The target is Immunity protein 50 of a polymorphic toxin system from Streptomycetaceae.

Target sequence: MNAEKIEYPKLDGFANVYLEDSFVLQVKATPGYLAFDVELVLTPQHPAYHPPAPGEQACYARATIEFPEVRNLVWSGQGTPPAVDASGSKDYGGIDALFWTGSAFHLEGDWGAIDVASALPVIRLLPET

Starting nanobody binder, numbered sequentially: QVKLQESGGGLVQPGGSLRLSCASSVPISSLDALGWYRQAPGKQRELVAGIYEGDRLYYADSVKGRFTISRDDAKNTVFLQMNSLTTEDTAVYYCNAIGMFEDTLREYWGQGTQVTVSS

All structures and binding outcomes here are computed predictions that would need experiments to confirm.

Q: What does T104V/L105T do to the starting binder?

A: It is expected to reduce affinity greatly, and no reliable pose emerges. In the parent's CDR3, Thr104 touches target Asp12, while Leu105 packs against target Leu11 and Trp100 and forms backbone hydrogen bonds with Lys10 and Asp12. Small, polar threonine may fill leucine's place poorly, though neither edit is isolated.

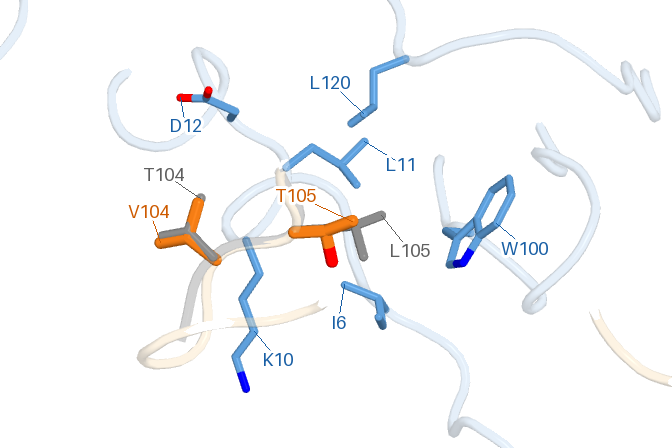
T104V/L105T overlaid on the parent's pose, with old side chains gray, new ones orange, and target residues including Lys10, Leu11, Asp12 and Trp100 blue. Throughout, dashed lines are the polar contacts of just the one model drawn; the text follows the consensus of the predictions, so the two can differ.

Q: How does Y52E in CDR2 fare?

A: It gives a poorer predicted binder. Tyr52 packs against target Arg71 and Ser103 and hydrogen-bonds to Arg71. Glutamate forms a salt bridge with Arg71 but no longer packs against it, and binder Asp32 loses its hydrogen bond to target Trp100. Charge pairing apparently cannot replace the ring.

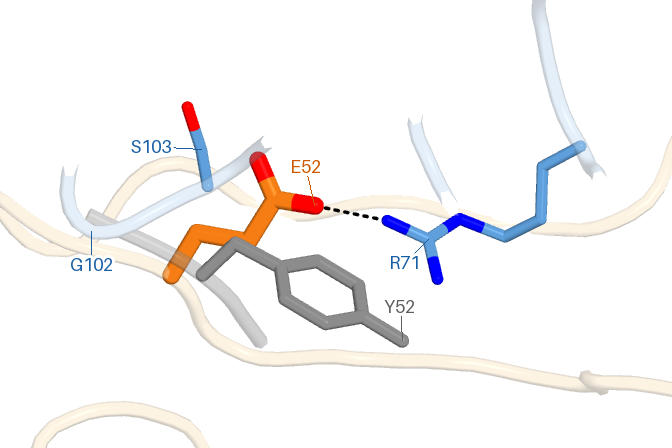
Y52E with target Arg71, Gly102 and Ser103.

Q: What about F101V/T104I in CDR3?

A: Predicted binding is essentially unchanged, so the parent stays. Neither side chain at binder position 101 holds a steady target contact. Ile104 keeps threonine's contact with target Asp12 and also reaches Lys10.

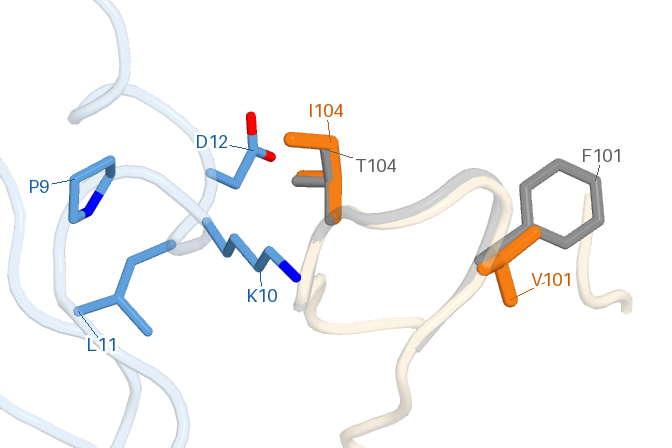
F101V/T104I with target Lys10, Leu11 and Asp12.

Q: Does E53H in CDR2 matter?

A: The calculation shows no real preference. Glu53 rests against target Gly102, and histidine adds contact with Ala3. The negative charge seems dispensable in this parent.

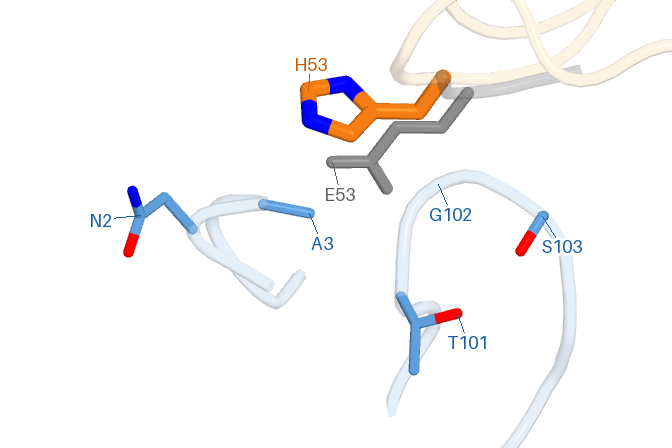
E53H with target Ala3 and Gly102.

Q: What follows from R56K/T104F/L105Y/R106Y?

A: The calculation strongly disfavors it and finds no dependable pose. In the parent, Arg56 in CDR2 hydrogen-bonds to target Ser103, and Arg106 in CDR3 forms a salt bridge with target Asp12. Tyrosine cannot supply that charge, and consecutive aromatic rings may crowd the loop.

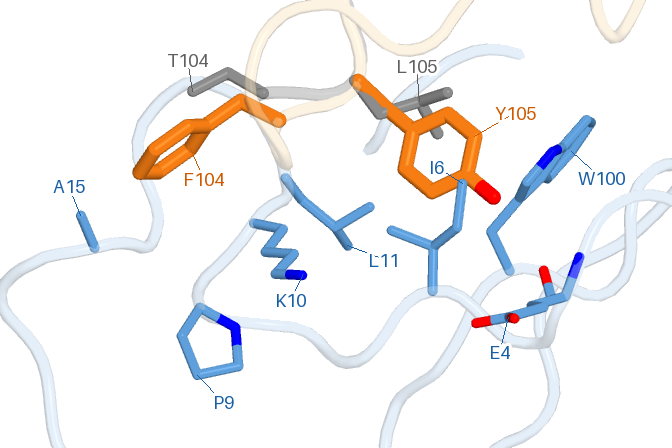
T104F/L105Y overlaid on the parent's pose, with target Ile6, Lys10, Leu11 and Trp100.

Q: What does R56K do alone?

A: It yields a better predicted binder and becomes the parent. Lysine gives up arginine's hydrogen bond to target Ser103 and makes no steady contact, so its own contacts do not explain the gain. Binder Glu53 now hydrogen-bonds to Ser103, which may contribute.

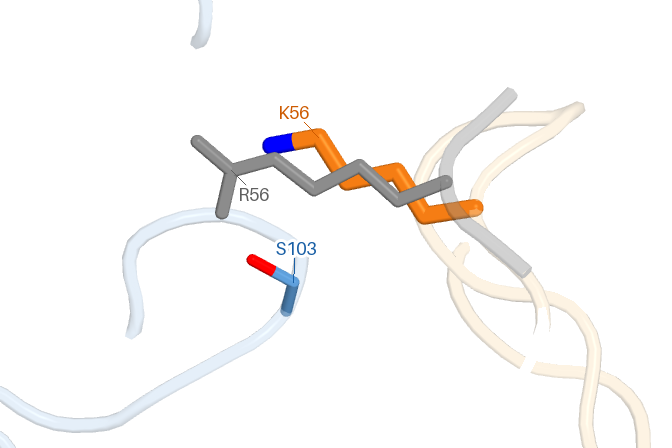
R56K with target Ser103.

Q: How does D32S/E53W/K56Y/R106E compare?

A: A large drop in affinity is expected, with no trustworthy pose. The edits remove side chains that hydrogen-bond to the target: Asp32 in CDR1 to Trp100, and Glu53 to Ser103. Glu106 also reverses the charge facing target Asp12, plausibly causing repulsion, but blame cannot be assigned.

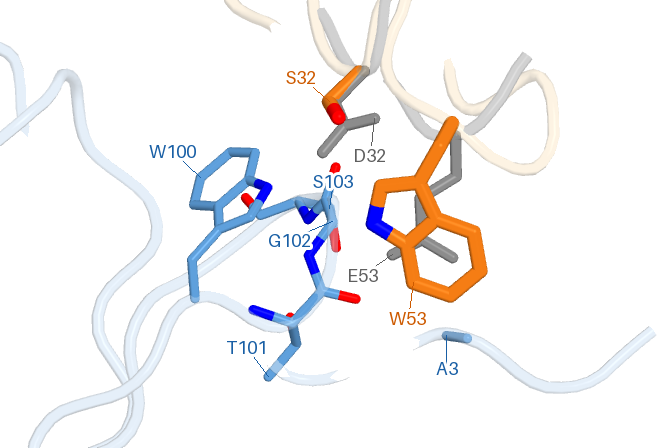
D32S/E53W overlaid on the parent's pose, with target Trp100, Gly102 and Ser103.

Q: What is the effect of T104D?

A: This is a far poorer predicted binder, without a credible pose. Thr104 lies against target Asp12, so an aspartate here probably brings like charges together.

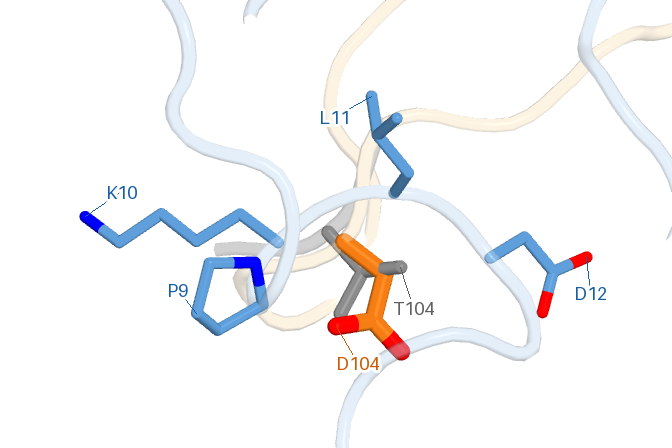
T104D with target Lys10, Leu11 and Asp12.

Q: What does M100F/E107Q in CDR3 change?

A: Expected affinity stays about level, and the parent is retained. Phe100 keeps methionine's contact with target Ile6 and adds Lys10, while binder Leu105 also reaches Ile6. Gln107, like the glutamate before it, only grazes target Ala119 and Leu120.

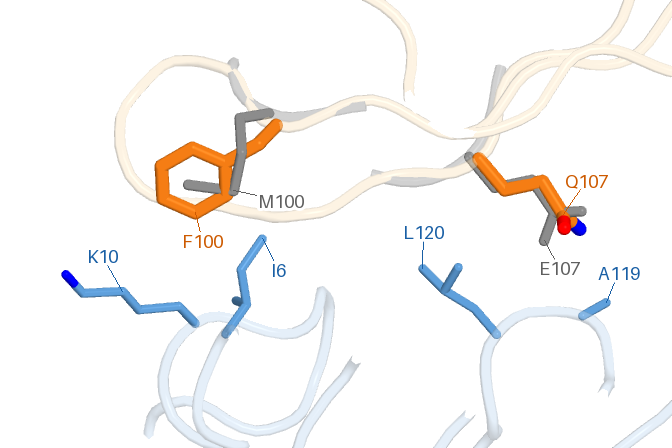
M100F/E107Q with target Ile6, Lys10, Ala119 and Leu120.

Q: How does T104I fare alone?

A: The calculation rates it much like the parent, which stays. Isoleucine touches target Lys10 as well as Asp12. Threonine's hydroxyl appears unnecessary, and another uncharged, branched side chain serves equally well.

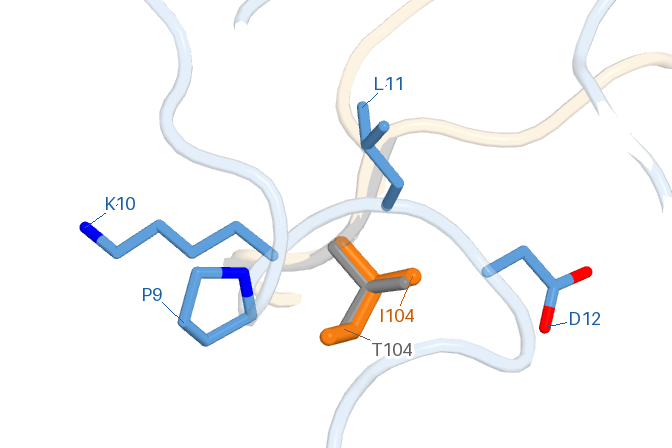
T104I with target Lys10 and Asp12.

Q: What happens with I98M/L105Q in CDR3?

A: The pair is expected to reduce affinity. Met98 keeps isoleucine's contacts with target Trp100 and Leu120 and adds Phe105 and Ala119. Gln105 retains the backbone hydrogen bonds and Leu11 contact and reaches target Ile6, but loses Trp100 and Leu120. A polar amide may suit this hydrophobic patch poorly, although Met98 could also be responsible.

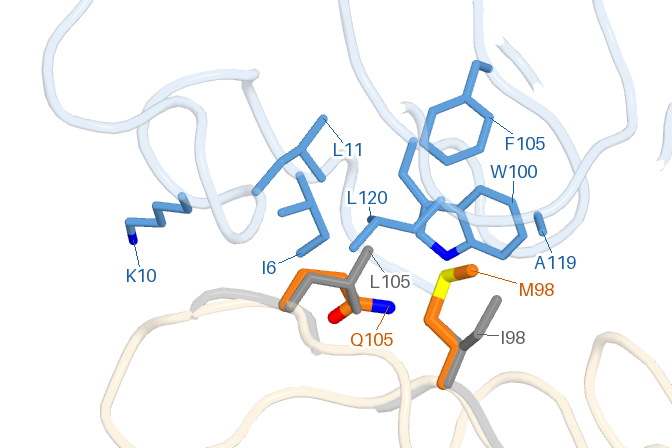
I98M/L105Q with target Leu11, Trp100, Phe105 and Leu120.

Q: What comes of E53Y/Y58V/T104L/E107G?

A: The calculation disfavors it. Tyr53 touches target Ala3 and Gly102 but lacks glutamate's hydrogen bonds to Ser103. Val58 in CDR2 scarcely reaches target Arg71, where tyrosine packs, and Leu104 trades target Asp12 for Lys10. Gly107 remains peripheral, and binder Ile98 loses target Leu120. These losses seem to outweigh a new salt bridge from framework Arg45 to target Glu69.

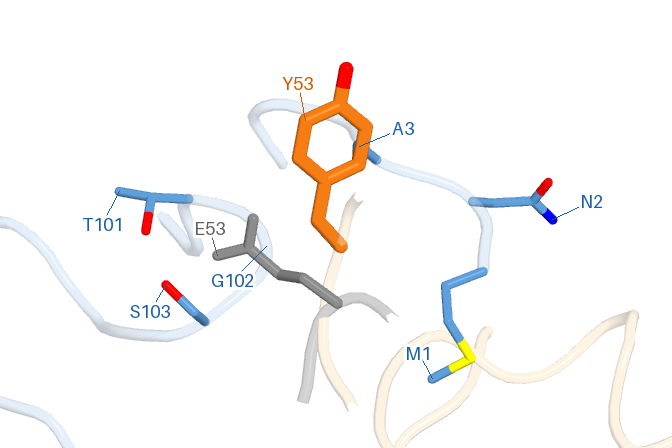
E53Y with target Ala3, Gly102 and Ser103.

Q: And Y52H/E53Q/Y58W/L105M?

A: The result is a much poorer predicted binder. Yet His52 still hydrogen-bonds to target Arg71, Trp58 packs against that arginine, and Met105 preserves leucine's contacts. Gln53 exchanges hydrogen bonds to target Ser103 for a backbone bond to Gly102. Target Trp100 loses its hydrogen bond from binder Asp32 and its packing with Ile98, but the contacts only partly explain so large a drop.

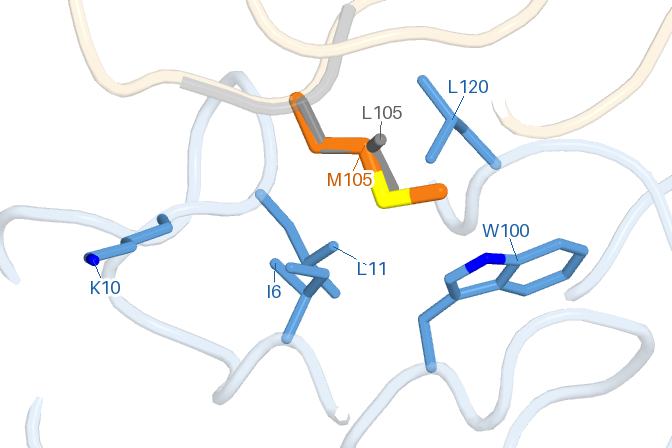
L105M with target Ile6, Leu11, Trp100 and Leu120.

Q: What is the outcome of Y52F/E107Q?

A: The calculation favors it, and both edits are carried forward. Lacking the hydroxyl, Phe52 loses the hydrogen bond to target Arg71 and packs against Ser103 instead. Gln107 settles against target Leu120, and binder Arg45 forms a salt bridge with target Glu69, though Asp32 loosens from target Trp100. The edits are not isolated, but the contrast with Y52E suggests that position 52 benefits more from a ring than from bonding to Arg71.

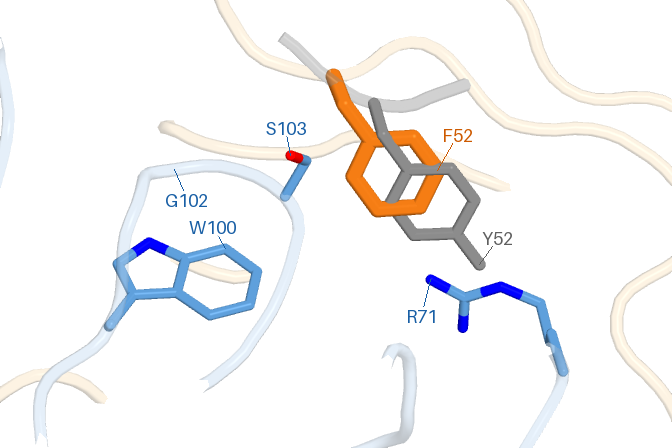
Y52F with target Arg71, Trp100 and Ser103.

Q: What does T104I do in this parent?

A: Predicted affinity hardly moves, and Thr104 stays. Isoleucine again adds target Lys10 to the Asp12 contact, showing that more contact need not mean stronger predicted binding.

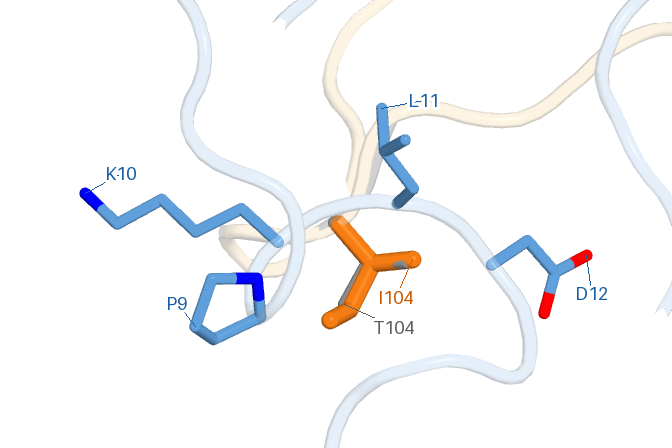
T104I with target Pro9, Lys10, Leu11 and Asp12.

Q: How does D32N/G99Y/M100F/F101S perform?

A: It is expected to enhance affinity and becomes the parent. Phe100 packs against target Lys10 as well as Ile6. Asn32 brushes target Met1, Asn2, Ile6 and Gly102, whereas aspartate brushes Trp100 and Gly102, and binder Glu53 gains target Ala3. Binder positions 99 and 101 make no steady target contact before or after. M100F brought no gain alongside E107Q earlier, so the contacts leave the cause uncertain.

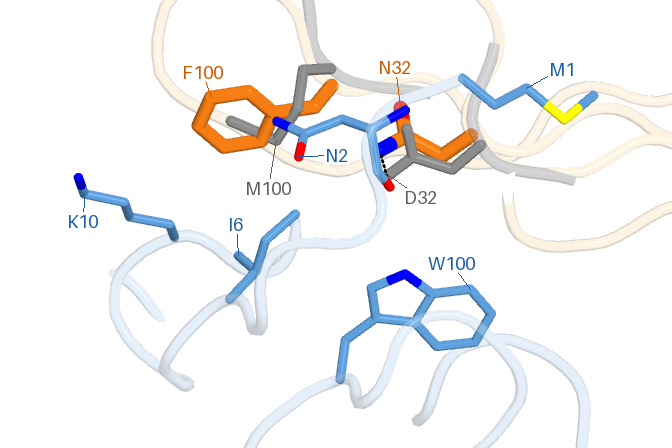
D32N/M100F with target Met1, Asn2, Ile6 and Lys10.

Q: What does L31V/A33L/T104K/R106Y do?

A: It is heavily disfavored by the calculation, which yields no reliable pose. The parent's Leu31 and Ala33 in CDR1 only skim the target around Met1, while Thr104 and Arg106 contact target Asp12. Losing Arg106's salt bridge is a plausible cause. Every variant replacing that arginine fares very badly, though always with other edits present.

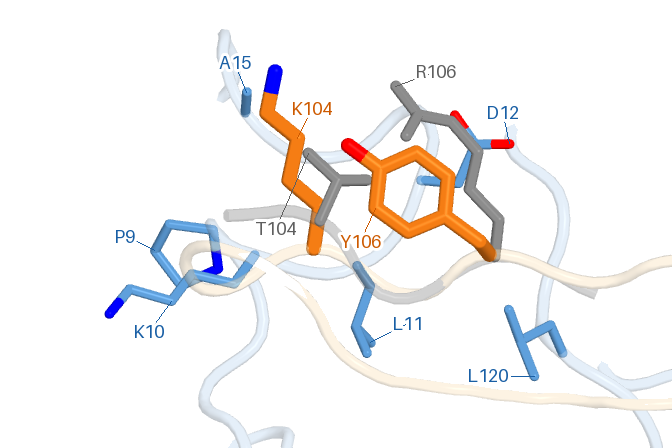
T104K/R106Y overlaid on the parent's pose, with target Lys10, Leu11 and Asp12.

The best design carries D32N/Y52F/R56K/G99Y/M100F/F101S/E107Q. It is a far better predicted binder than the start, with a confidently modelled interface.

Final sequence: QVKLQESGGGLVQPGGSLRLSCASSVPISSLNALGWYRQAPGKQRELVAGIFEGDKLYYADSVKGRFTISRDDAKNTVFLQMNSLTTEDTAVYYCNAIYFSEDTLRQYWGQGTQVTVSS

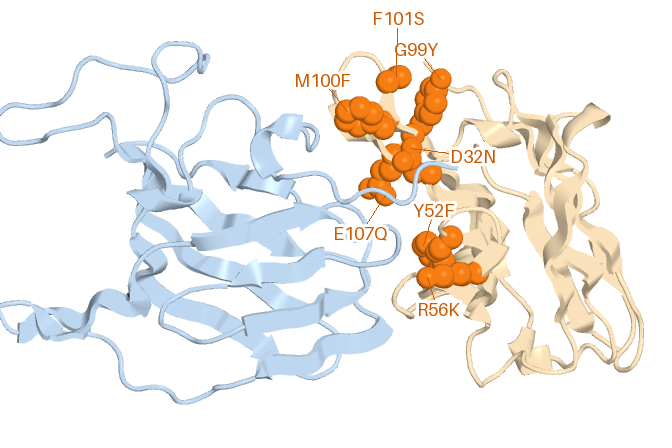
The final complex, with the target pale blue, the binder pale orange and the changed side chains as orange spheres.

The predictions favor a CDR3 anchored along target Lys10 to Asp12. Binder Leu105 supplies backbone hydrogen bonds and hydrophobic packing against target Ile6, Leu11 and Trp100. On either side, binder Asp103 pairs with target Lys10 and Arg106 with target Asp12. Position 104 suits uncharged threonine or isoleucine. Hydrophobic binder Ile98 covers target Trp100 and Leu120, Phe100 covers target Ile6 and Lys10, and Gln107 rests on target Leu120.

In CDR2, the predictions favor aromatic residues at 52, against target Trp100 and Ser103, and at 58, against target Arg71, with lysine over arginine at 56. Framework Tyr37 and positively charged Arg45 meet target Glu69, while Leu47 packs against target Arg71.

The clearest edits to avoid are aspartate at 104 and glutamate at 52. Replacing Leu105 or Arg106 also looks risky, although that evidence comes only from combined edits.